# Design review: a minibinder for an ARC6/PARC6 family protein

The target is an ARC6/PARC6 family protein from Romeriopsis navalis.

Target sequence: MNKATAQNVLQFWFAAKKAAFGPSHNTTKLAEILTEPRLSDWRSESIGAKQEALIIAYEHEMEVRAVEVDPDNPDQATITAFVREQRTYTKEDSPIDDRTDELVLNYSVVREAGQWKIKNW

Starting binder sequence: QRSERERERKEAELERARARLAQFPPPQGESQSEEGAKFPYPPGNDYASALIALIRKLEEELENMQ

In silico complex, binder last:
């Protein structure tokens, strides 16, 4: 895994997140980019948000700062990234709040069947 | 009467949102951040954060209805 691959993984995660909490509450992309334990958590949260008619609209800026592949296991790595995330919360088509967060996150990633997935962060 | 029904509906929604939020673990400190961007957000991620926002909005609306 290199920085370009890490950027693609995180961009796919942001897209899956947008779909899971957007108007469709579509969780199908989550399994393509997440593994356990985070996969089950995010599926459940999307179902809950759909039941409440809660929508989250996201805007992301991201910079991969480091990628560290496990020296003993090339199928495991850590992605360190700066993420700026803007969230707009909507209930039943009415905006209720917004927030912006700036984080430095350490994503634990594993390669399963030739595909990198996020396990935890 | 009818305004009282609206208030009762908002109170019921607020209680349901609070009950759902209570199913998450309490917020646990701040996320580790690099070089001065650090902020807490609740465990259970973005649904819990949306519930907090909804609860605050409903509380504000109920206070404005007096």
């Amino acid at each position: 895994m290199n920085k370009a691959t890490a950027q693609n993984v995180l961009q796919f995660w942001f897209a899956a997140k947008k779909a899971a909490f957007g108007p469709s509450h579509n969780t199908t992309k989550l399994a393509e980019i997440l593994t356990e334990p985070r996969l089950s958590d995010w599926r459940s949260e999307s179902i809950g948000a759909k039941q409440e008619a809660l929508i989250i609209a996201y805007e992301h800026e991201m910079e991969v700062r480091a990628v560290e592949v496990d020296p003993d296991n090339p199928d495991q790595a850590t992605i360190t990234a700066f993420v700026r995330e803007q969230r707009t919360y909507t209930k039943e088509d009415s905006p209720i709040d917004d927030r912006t967060d700036e984080l430095v996150l350490n994503y634990s990633v594993v390669r399963e069947a030739g595909q990198w997935k996020i396990k935890n962060w | 009467q009818r305004s009282e029904r609206e208030r009762e509906r908002k109170e019921a929604e607020l209680e349901r949102a609070r009950a759902r939020l209570a199913q998450f673990p309490p917020p646990q400190g701040e996320s580790q951040s690099e070089e001065g961007a650090k902020f807490p957000y609740p465990p259970g991620n973005d649904y819990a954060s949306a519930l907090i926002a909804l609860i605050r909005k409903l509380e504000e609306e109920l206070e404005n209805m007096q």

All structures and binding outcomes here are computational predictions, and none has been measured.

## Trial 1: Y47->V and A50->I

The variant with Y47->V and A50->I is predicted to bind far more weakly than the reference, which is the starting design. Both positions lie in the binder's third helix. Y47 rests against target E45, G48, A49 and L54 and hydrogen bonds to the backbone of G48, while A50 meets target I56 and Y89.

The variant has no reliable bound arrangement. Valine lacks tyrosine's reach and hydroxyl, and isoleucine may crowd the space that alanine fills, so either change could be responsible. Both are dropped.

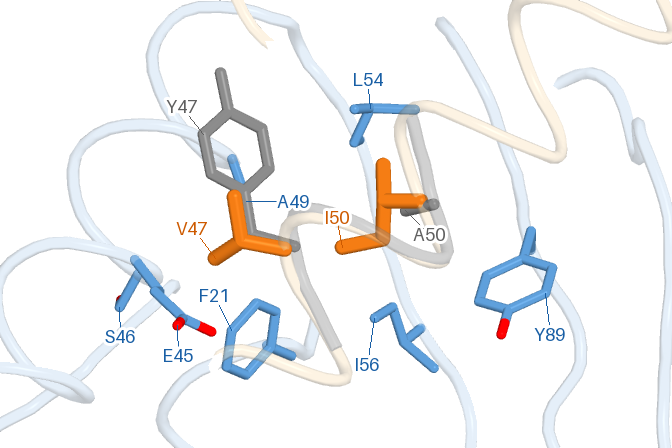
Y47->V and A50->I laid onto the earlier pose near target E45, L54, I56 and Y89, with old side chains gray, new ones orange and target residues blue. These views use one predicted model apiece and draw its polar contacts as dashes; the description keeps to bonds found in a majority of the models.

## Trial 2: D46->R

For the binder carrying D46->R, predicted association is strongly disfavored relative to the reference. D46, in the third helix, forms salt bridges with target K17 and R87, hydrogen bonds to Y58 and lies against W42, though it also sits near the acidic E85.

With arginine, the model finds no convincing complex. A long, positive side chain probably fits poorly here and repels the basic residues that aspartate pairs with. D46 stays.

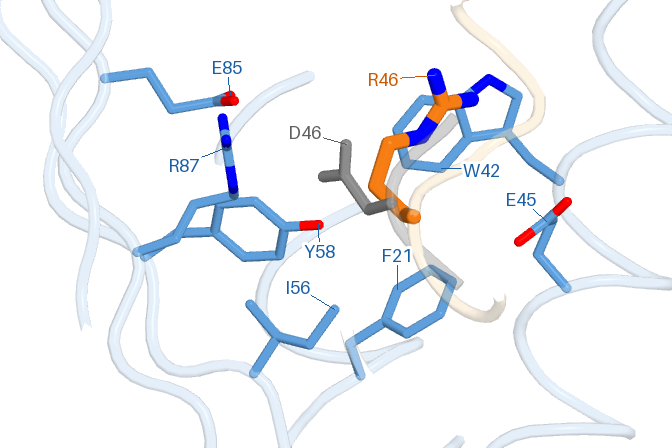
D46->R among target W42, Y58, E85 and R87.

## Trial 3: E13->K and Y41->F

In the modelled complex, the variant with E13->K and Y41->F binds about as favorably as the reference. E13, in the first helix, pairs with target K91 but lies near the like charge of E92. Lysine forms a salt bridge with E92 instead, so one charge pair seems to substitute for another.

In the binder's loop, Y41 touches target L103, whereas F41 has no consistent partner. Losing that contact has no evident cost, although the two changes could offset each other. Neither is kept.

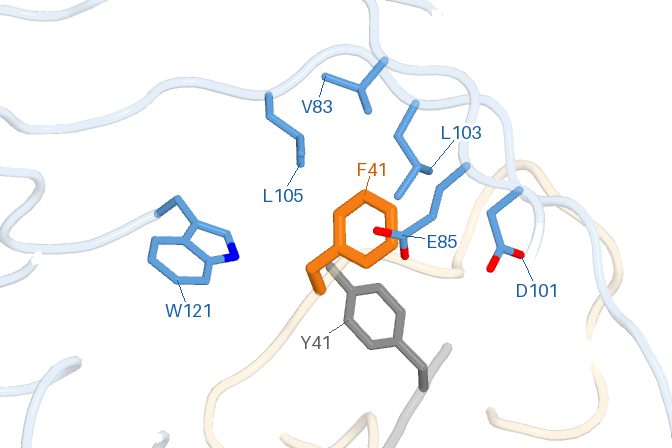
Y41->F near target D101, L103 and W121, with the old binder laid onto the new pose.

## Trial 4: K57->Y

It would seem that K57->Y leaves predicted affinity higher. K57, in the third helix, contacts only target I96. Tyrosine keeps that contact and also lies against target K91.

The ring plausibly offers a broader surface to I96 and the hydrocarbon part of K91, while removing a positive charge near that lysine. This variant becomes the reference.

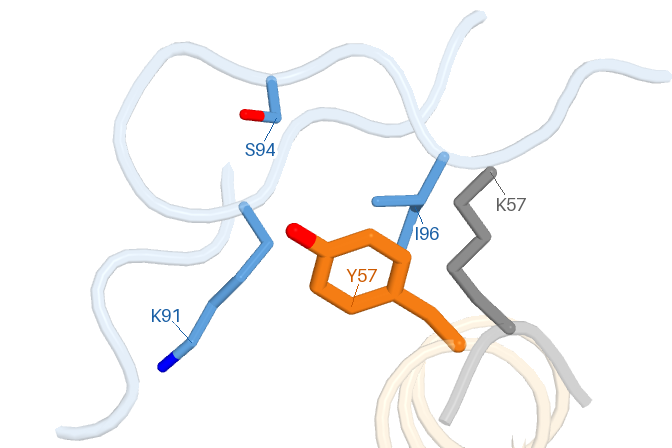
K57->Y beside target K91, S94 and I96.

## Trial 5: A50->S

Computationally, the binder carrying A50->S binds unfavorably compared with the reference. The binder's A50 nestles against target L54, I56 and Y89, but serine retains only Y89.

Binder Y47 gains a backbone hydrogen bond to target E45, which does not make up the difference. The likely cost is a polar hydroxyl in a hydrophobic patch that offers it no partner. A50 stays.

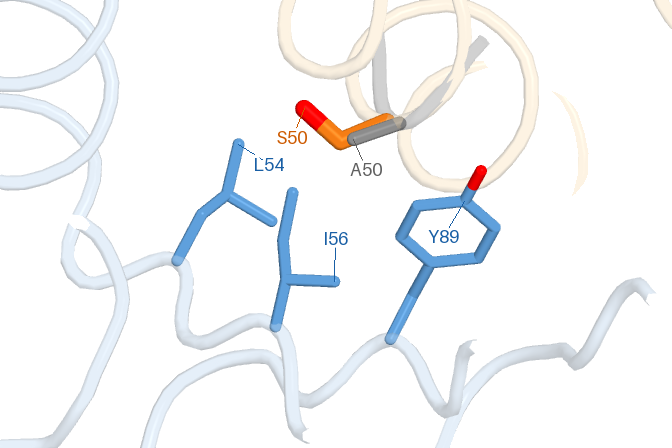
A50->S facing target L54, I56 and Y89.

## Trial 6: A50->E and A53->V

Together, A50->E and A53->V greatly weaken predicted binding. E50 gives up alanine's contact with target L54 and reaches Y58 and R87, forming a hydrogen bond and a salt bridge, but it also approaches the like charge of E85. One helical turn along, V53 keeps alanine's contacts with target Y89 and D97 and loses I96.

The binder shifts, and despite new contacts elsewhere, its D46 loses target K17, W42 and Y58. Larger side chains may keep the helix from seating, and E50 may compete for the partners of D46. Their effects cannot be separated, and both changes are dropped.

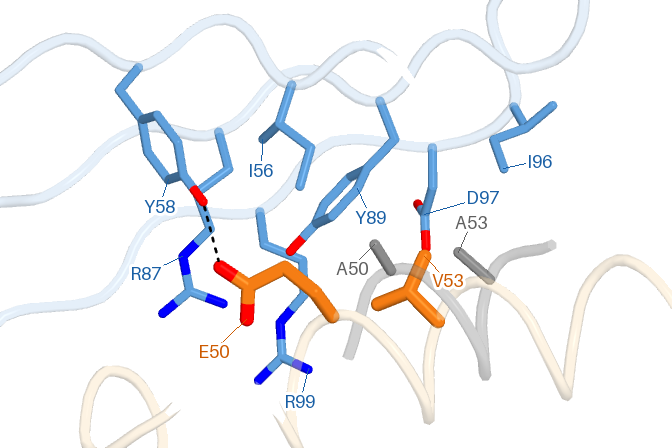
A50->E and A53->V near target Y58, R87, Y89, I96 and D97.

## Trial 7: P40->A and A53->E

The variant with P40->A and A53->E has far weaker predicted binding than the reference. P40, in the loop, has no lasting contact with the target, while A53 sits against target Y89, I96 and D97.

No dependable complex emerges. Glutamate at 53 would bring bulk and negative charge next to D97, which is a plausible cause, but removing proline could also loosen the loop. Neither change is kept.

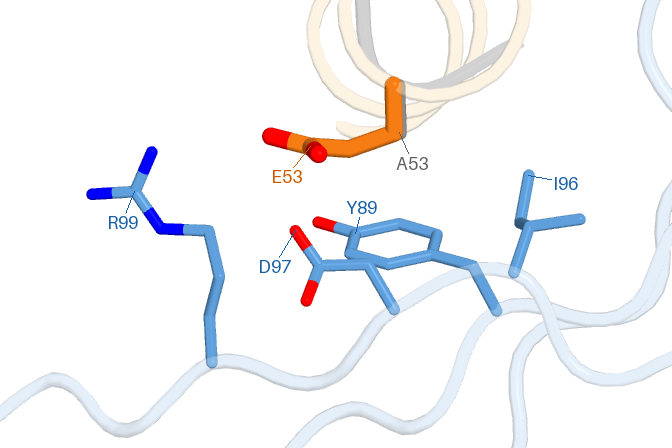
A53->E beside target Y89, I96, D97 and R99.

## Trial 8: R20->K and G44->S

With R20->K and G44->S, predicted association is on par with the reference. R20, in the first helix, has no stable partner in the reference, and K20 forms a salt bridge with target E52. In the loop, G44 only grazes target W42, whereas S44 hydrogen bonds to target R38 and touches W121.

Binder S49 also gains a hydrogen bond to target Y89, while Y47 loses its bond to G48. The new polar contacts may do little more than replace interactions with water. The reference is unchanged.

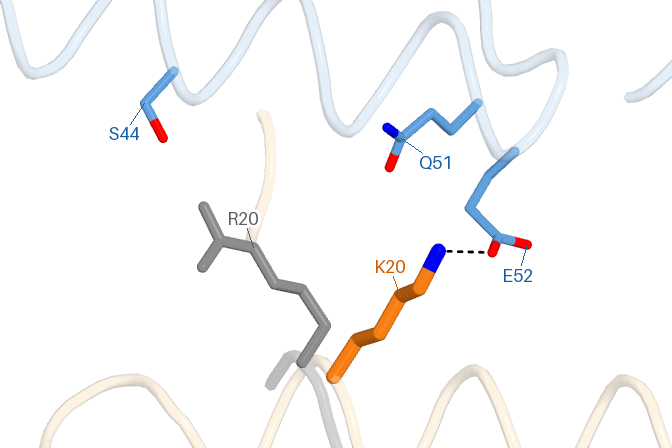
R20->K near target S44, Q51 and E52.

## Trial 9: F39->Y

In the model, the F39->Y variant binds about as well as the reference. F39, in the loop, makes no persistent contact, and tyrosine leans against target R99.

Meanwhile binder A50 loses target I56, and A53 loses Y89. A gain in the loop may be balanced by looser contact along the helix. F39 stays.

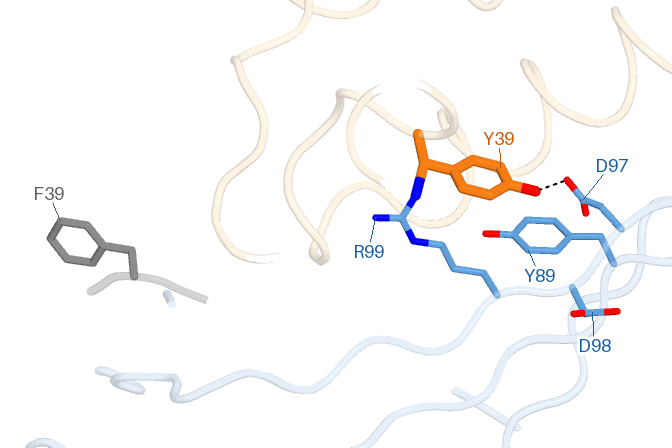
F39->Y near target Y89, D97 and R99, with the old binder laid onto the new pose.

## Trial 10: E13->A and R16->I

The changes E13->A and R16->I appear to leave predicted affinity lower. In the reference, these first-helix residues form salt bridges, E13 with target K91 and R16 with target E52. Alanine and isoleucine merely brush the same partners.

Nonpolar side chains probably have little to offer this charged part of the target, though the loss cannot be assigned to either one. Both are dropped.

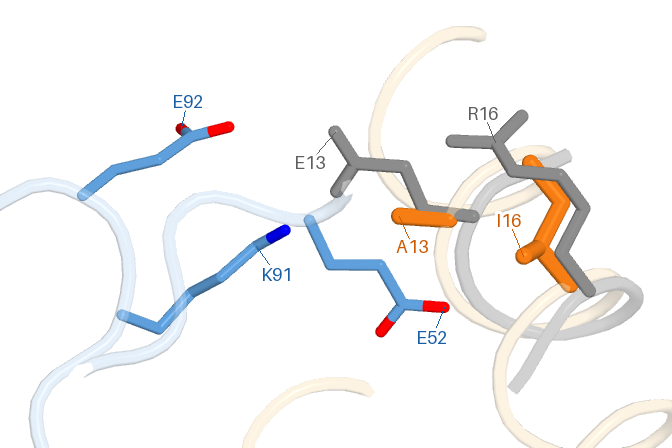
E13->A and R16->I opposite target E52, K91 and E92.

## Trial 11: D46->N

By computation, the binder carrying D46->N binds comparably to the reference. Asparagine loses the salt bridges with target K17 and R87 but still contacts W42 and R87 and hydrogen bonds to Y58. It also replaces the unfavorable approach to target E85 with a hydrogen bond, and binder L54 picks up target E52.

Negative charge therefore seems dispensable at 46 when a similarly shaped side chain can satisfy the polar neighbors. D46 is retained.

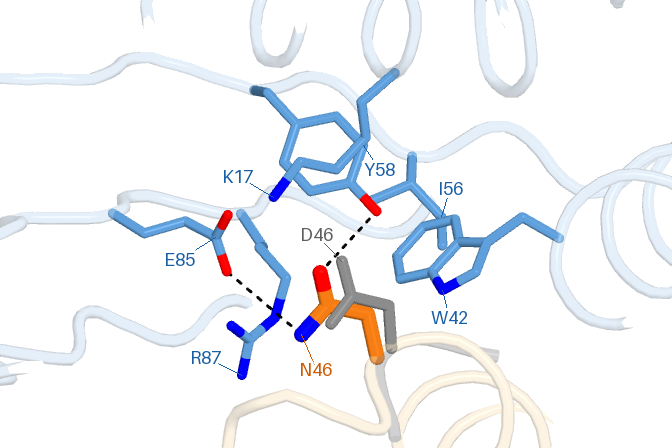
D46->N among target K17, W42, Y58, E85 and R87.

## Trial 12: R20->Y and D46->Y

Combining R20->Y and D46->Y sharply weakens predicted binding, and the model cannot place the binder with any certainty. R20 has no regular contact to lose, whereas D46 engages target K17, W42, Y58 and R87.

That makes position 46 the likelier cause, since a rigid ring may not fit where aspartate and asparagine do. A contribution from Y20 cannot be excluded, and both changes are dropped.

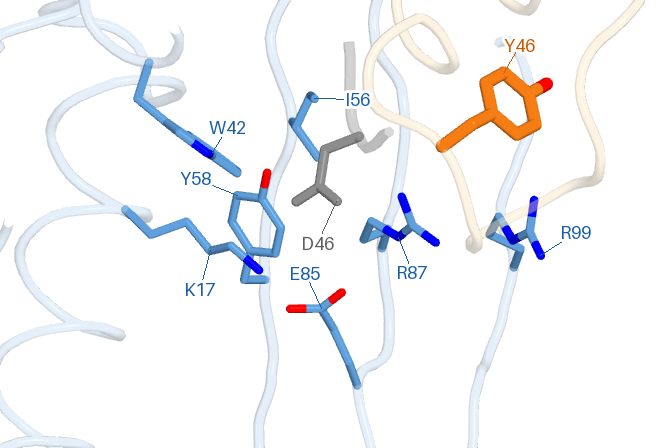
D46->Y laid onto the earlier pose near target K17, W42, Y58 and R87.

## Trial 13: Y47->N

The Y47->N variant is expected to bind far more weakly than the reference. Y47 spreads across target F21, E45, G48, A49 and L54, with a hydrogen bond to the backbone of G48. With asparagine, no credible bound pose remains.

This single change suggests that the large ring is needed to cover the target helix, where glycine and alanine leave room for it. The same loss could explain trial 1. Y47 stays.

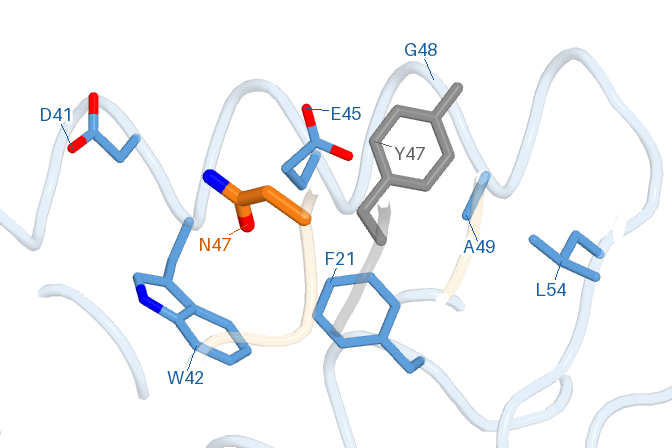
Y47->N near target F21, E45, G48, A49 and L54.

## Trial 14: Y41->W

For the binder carrying Y41->W, computed association is about level with the reference. Neither ring holds a consistent contact with the target.

Elsewhere, binder D46 and S49 gain hydrogen bonds to target E45 and Y89, while R16 loses E52 and A50 loses I56. As in trial 3, the choice of aromatic residue at this loop position seems to matter little. Y41 stays.

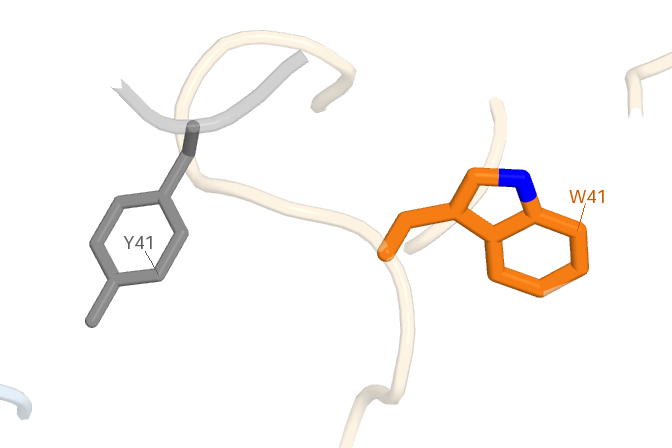
Y41->W with the old binder laid onto the new pose and no target residue close enough to be drawn.

## Trial 15: E13->Q and D46->E

In the modelled complex, the variant with E13->Q and D46->E binds far more favorably than the reference. Q13 trades the salt bridge with target K91 for a hydrogen bond to E92, removing the repulsion there. E46 keeps target W42, the Y58 hydrogen bond and the R87 salt bridge. It loses K17, but reaches F21, makes a backbone hydrogen bond to E45 and no longer sits close to the charge of E85.

Binder Y47 adjusts, gaining target E52 and a backbone hydrogen bond to E45 while losing its bond to G48, and A50 loses I56. Glutamate's extra methylene may improve the fit, and both changes relieve like-charge contacts, but neither is tested alone. This variant becomes the reference.

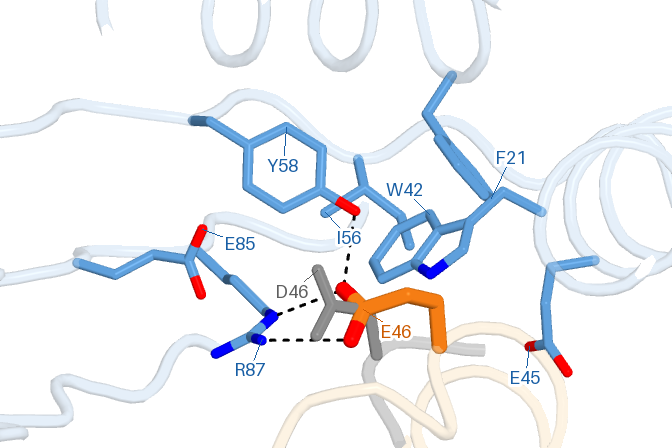
D46->E among target F21, W42, E45, Y58 and R87.

## Trial 16: S49->F and Y57->I

The pair S49->F and Y57->I seems to leave predicted affinity far lower. In the third helix, S49 hydrogen bonds to target R99, and Y57 rests on target I96.

The variant yields no trustworthy complex. Phenylalanine removes the hydroxyl and may collide with the target's strands, while isoleucine gives up the ring that helps in trial 4. Either could be at fault, and both are dropped.

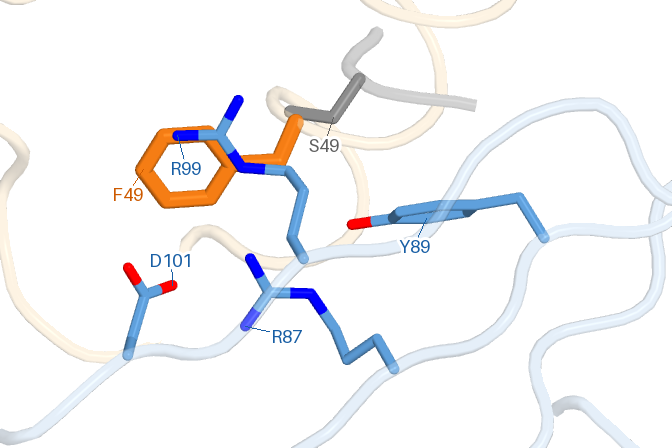
S49->F near target R87, Y89, R99 and D101.

## The final design

The best design is the variant from trial 15, which carries E13->Q, D46->E and K57->Y. It is predicted to bind far better than the starting design, with a confidently modelled interface.

Final binder sequence: QRSERERERKEAQLERARARLAQFPPPQGESQSEEGAKFPYPPGNEYASALIALIRYLEEELENMQ

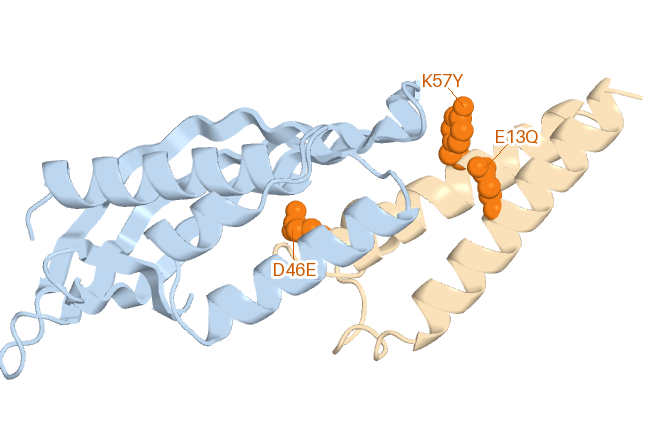
The final complex, with the target pale blue, the binder pale orange and the side chains that differ from the start as orange spheres.

## What this target wants

The predictions favor a binder whose third helix carries the interface. Position 46 suits a modestly sized hydrogen-bonding side chain facing target W42, Y58 and R87. Aspartate and asparagine are comparable there, and glutamate does best, in company with Q13. Position 47 favors tyrosine over target G48 and A49. Alanines at 50 and 53 appear to let the helix sit close to target Y89, and tyrosine outperforms lysine at 57, beside target I96.

Around this core, the final model has binder L54 against target L54, K91 and I96, S49 bonded to target R99, and K38 and R56 paired with target D97. Position 13 appears to suit a polar residue near target K91 and E92, while aromatic swaps at 39 and 41 make little predicted difference.

The predictions argue against arginine at 46, a small residue at 47 and serine at 50. On the less certain evidence of paired changes, they also disfavor tyrosine at 46, added bulk at 49, 50 or 53, isoleucine at 57, and making both 13 and 16 nonpolar.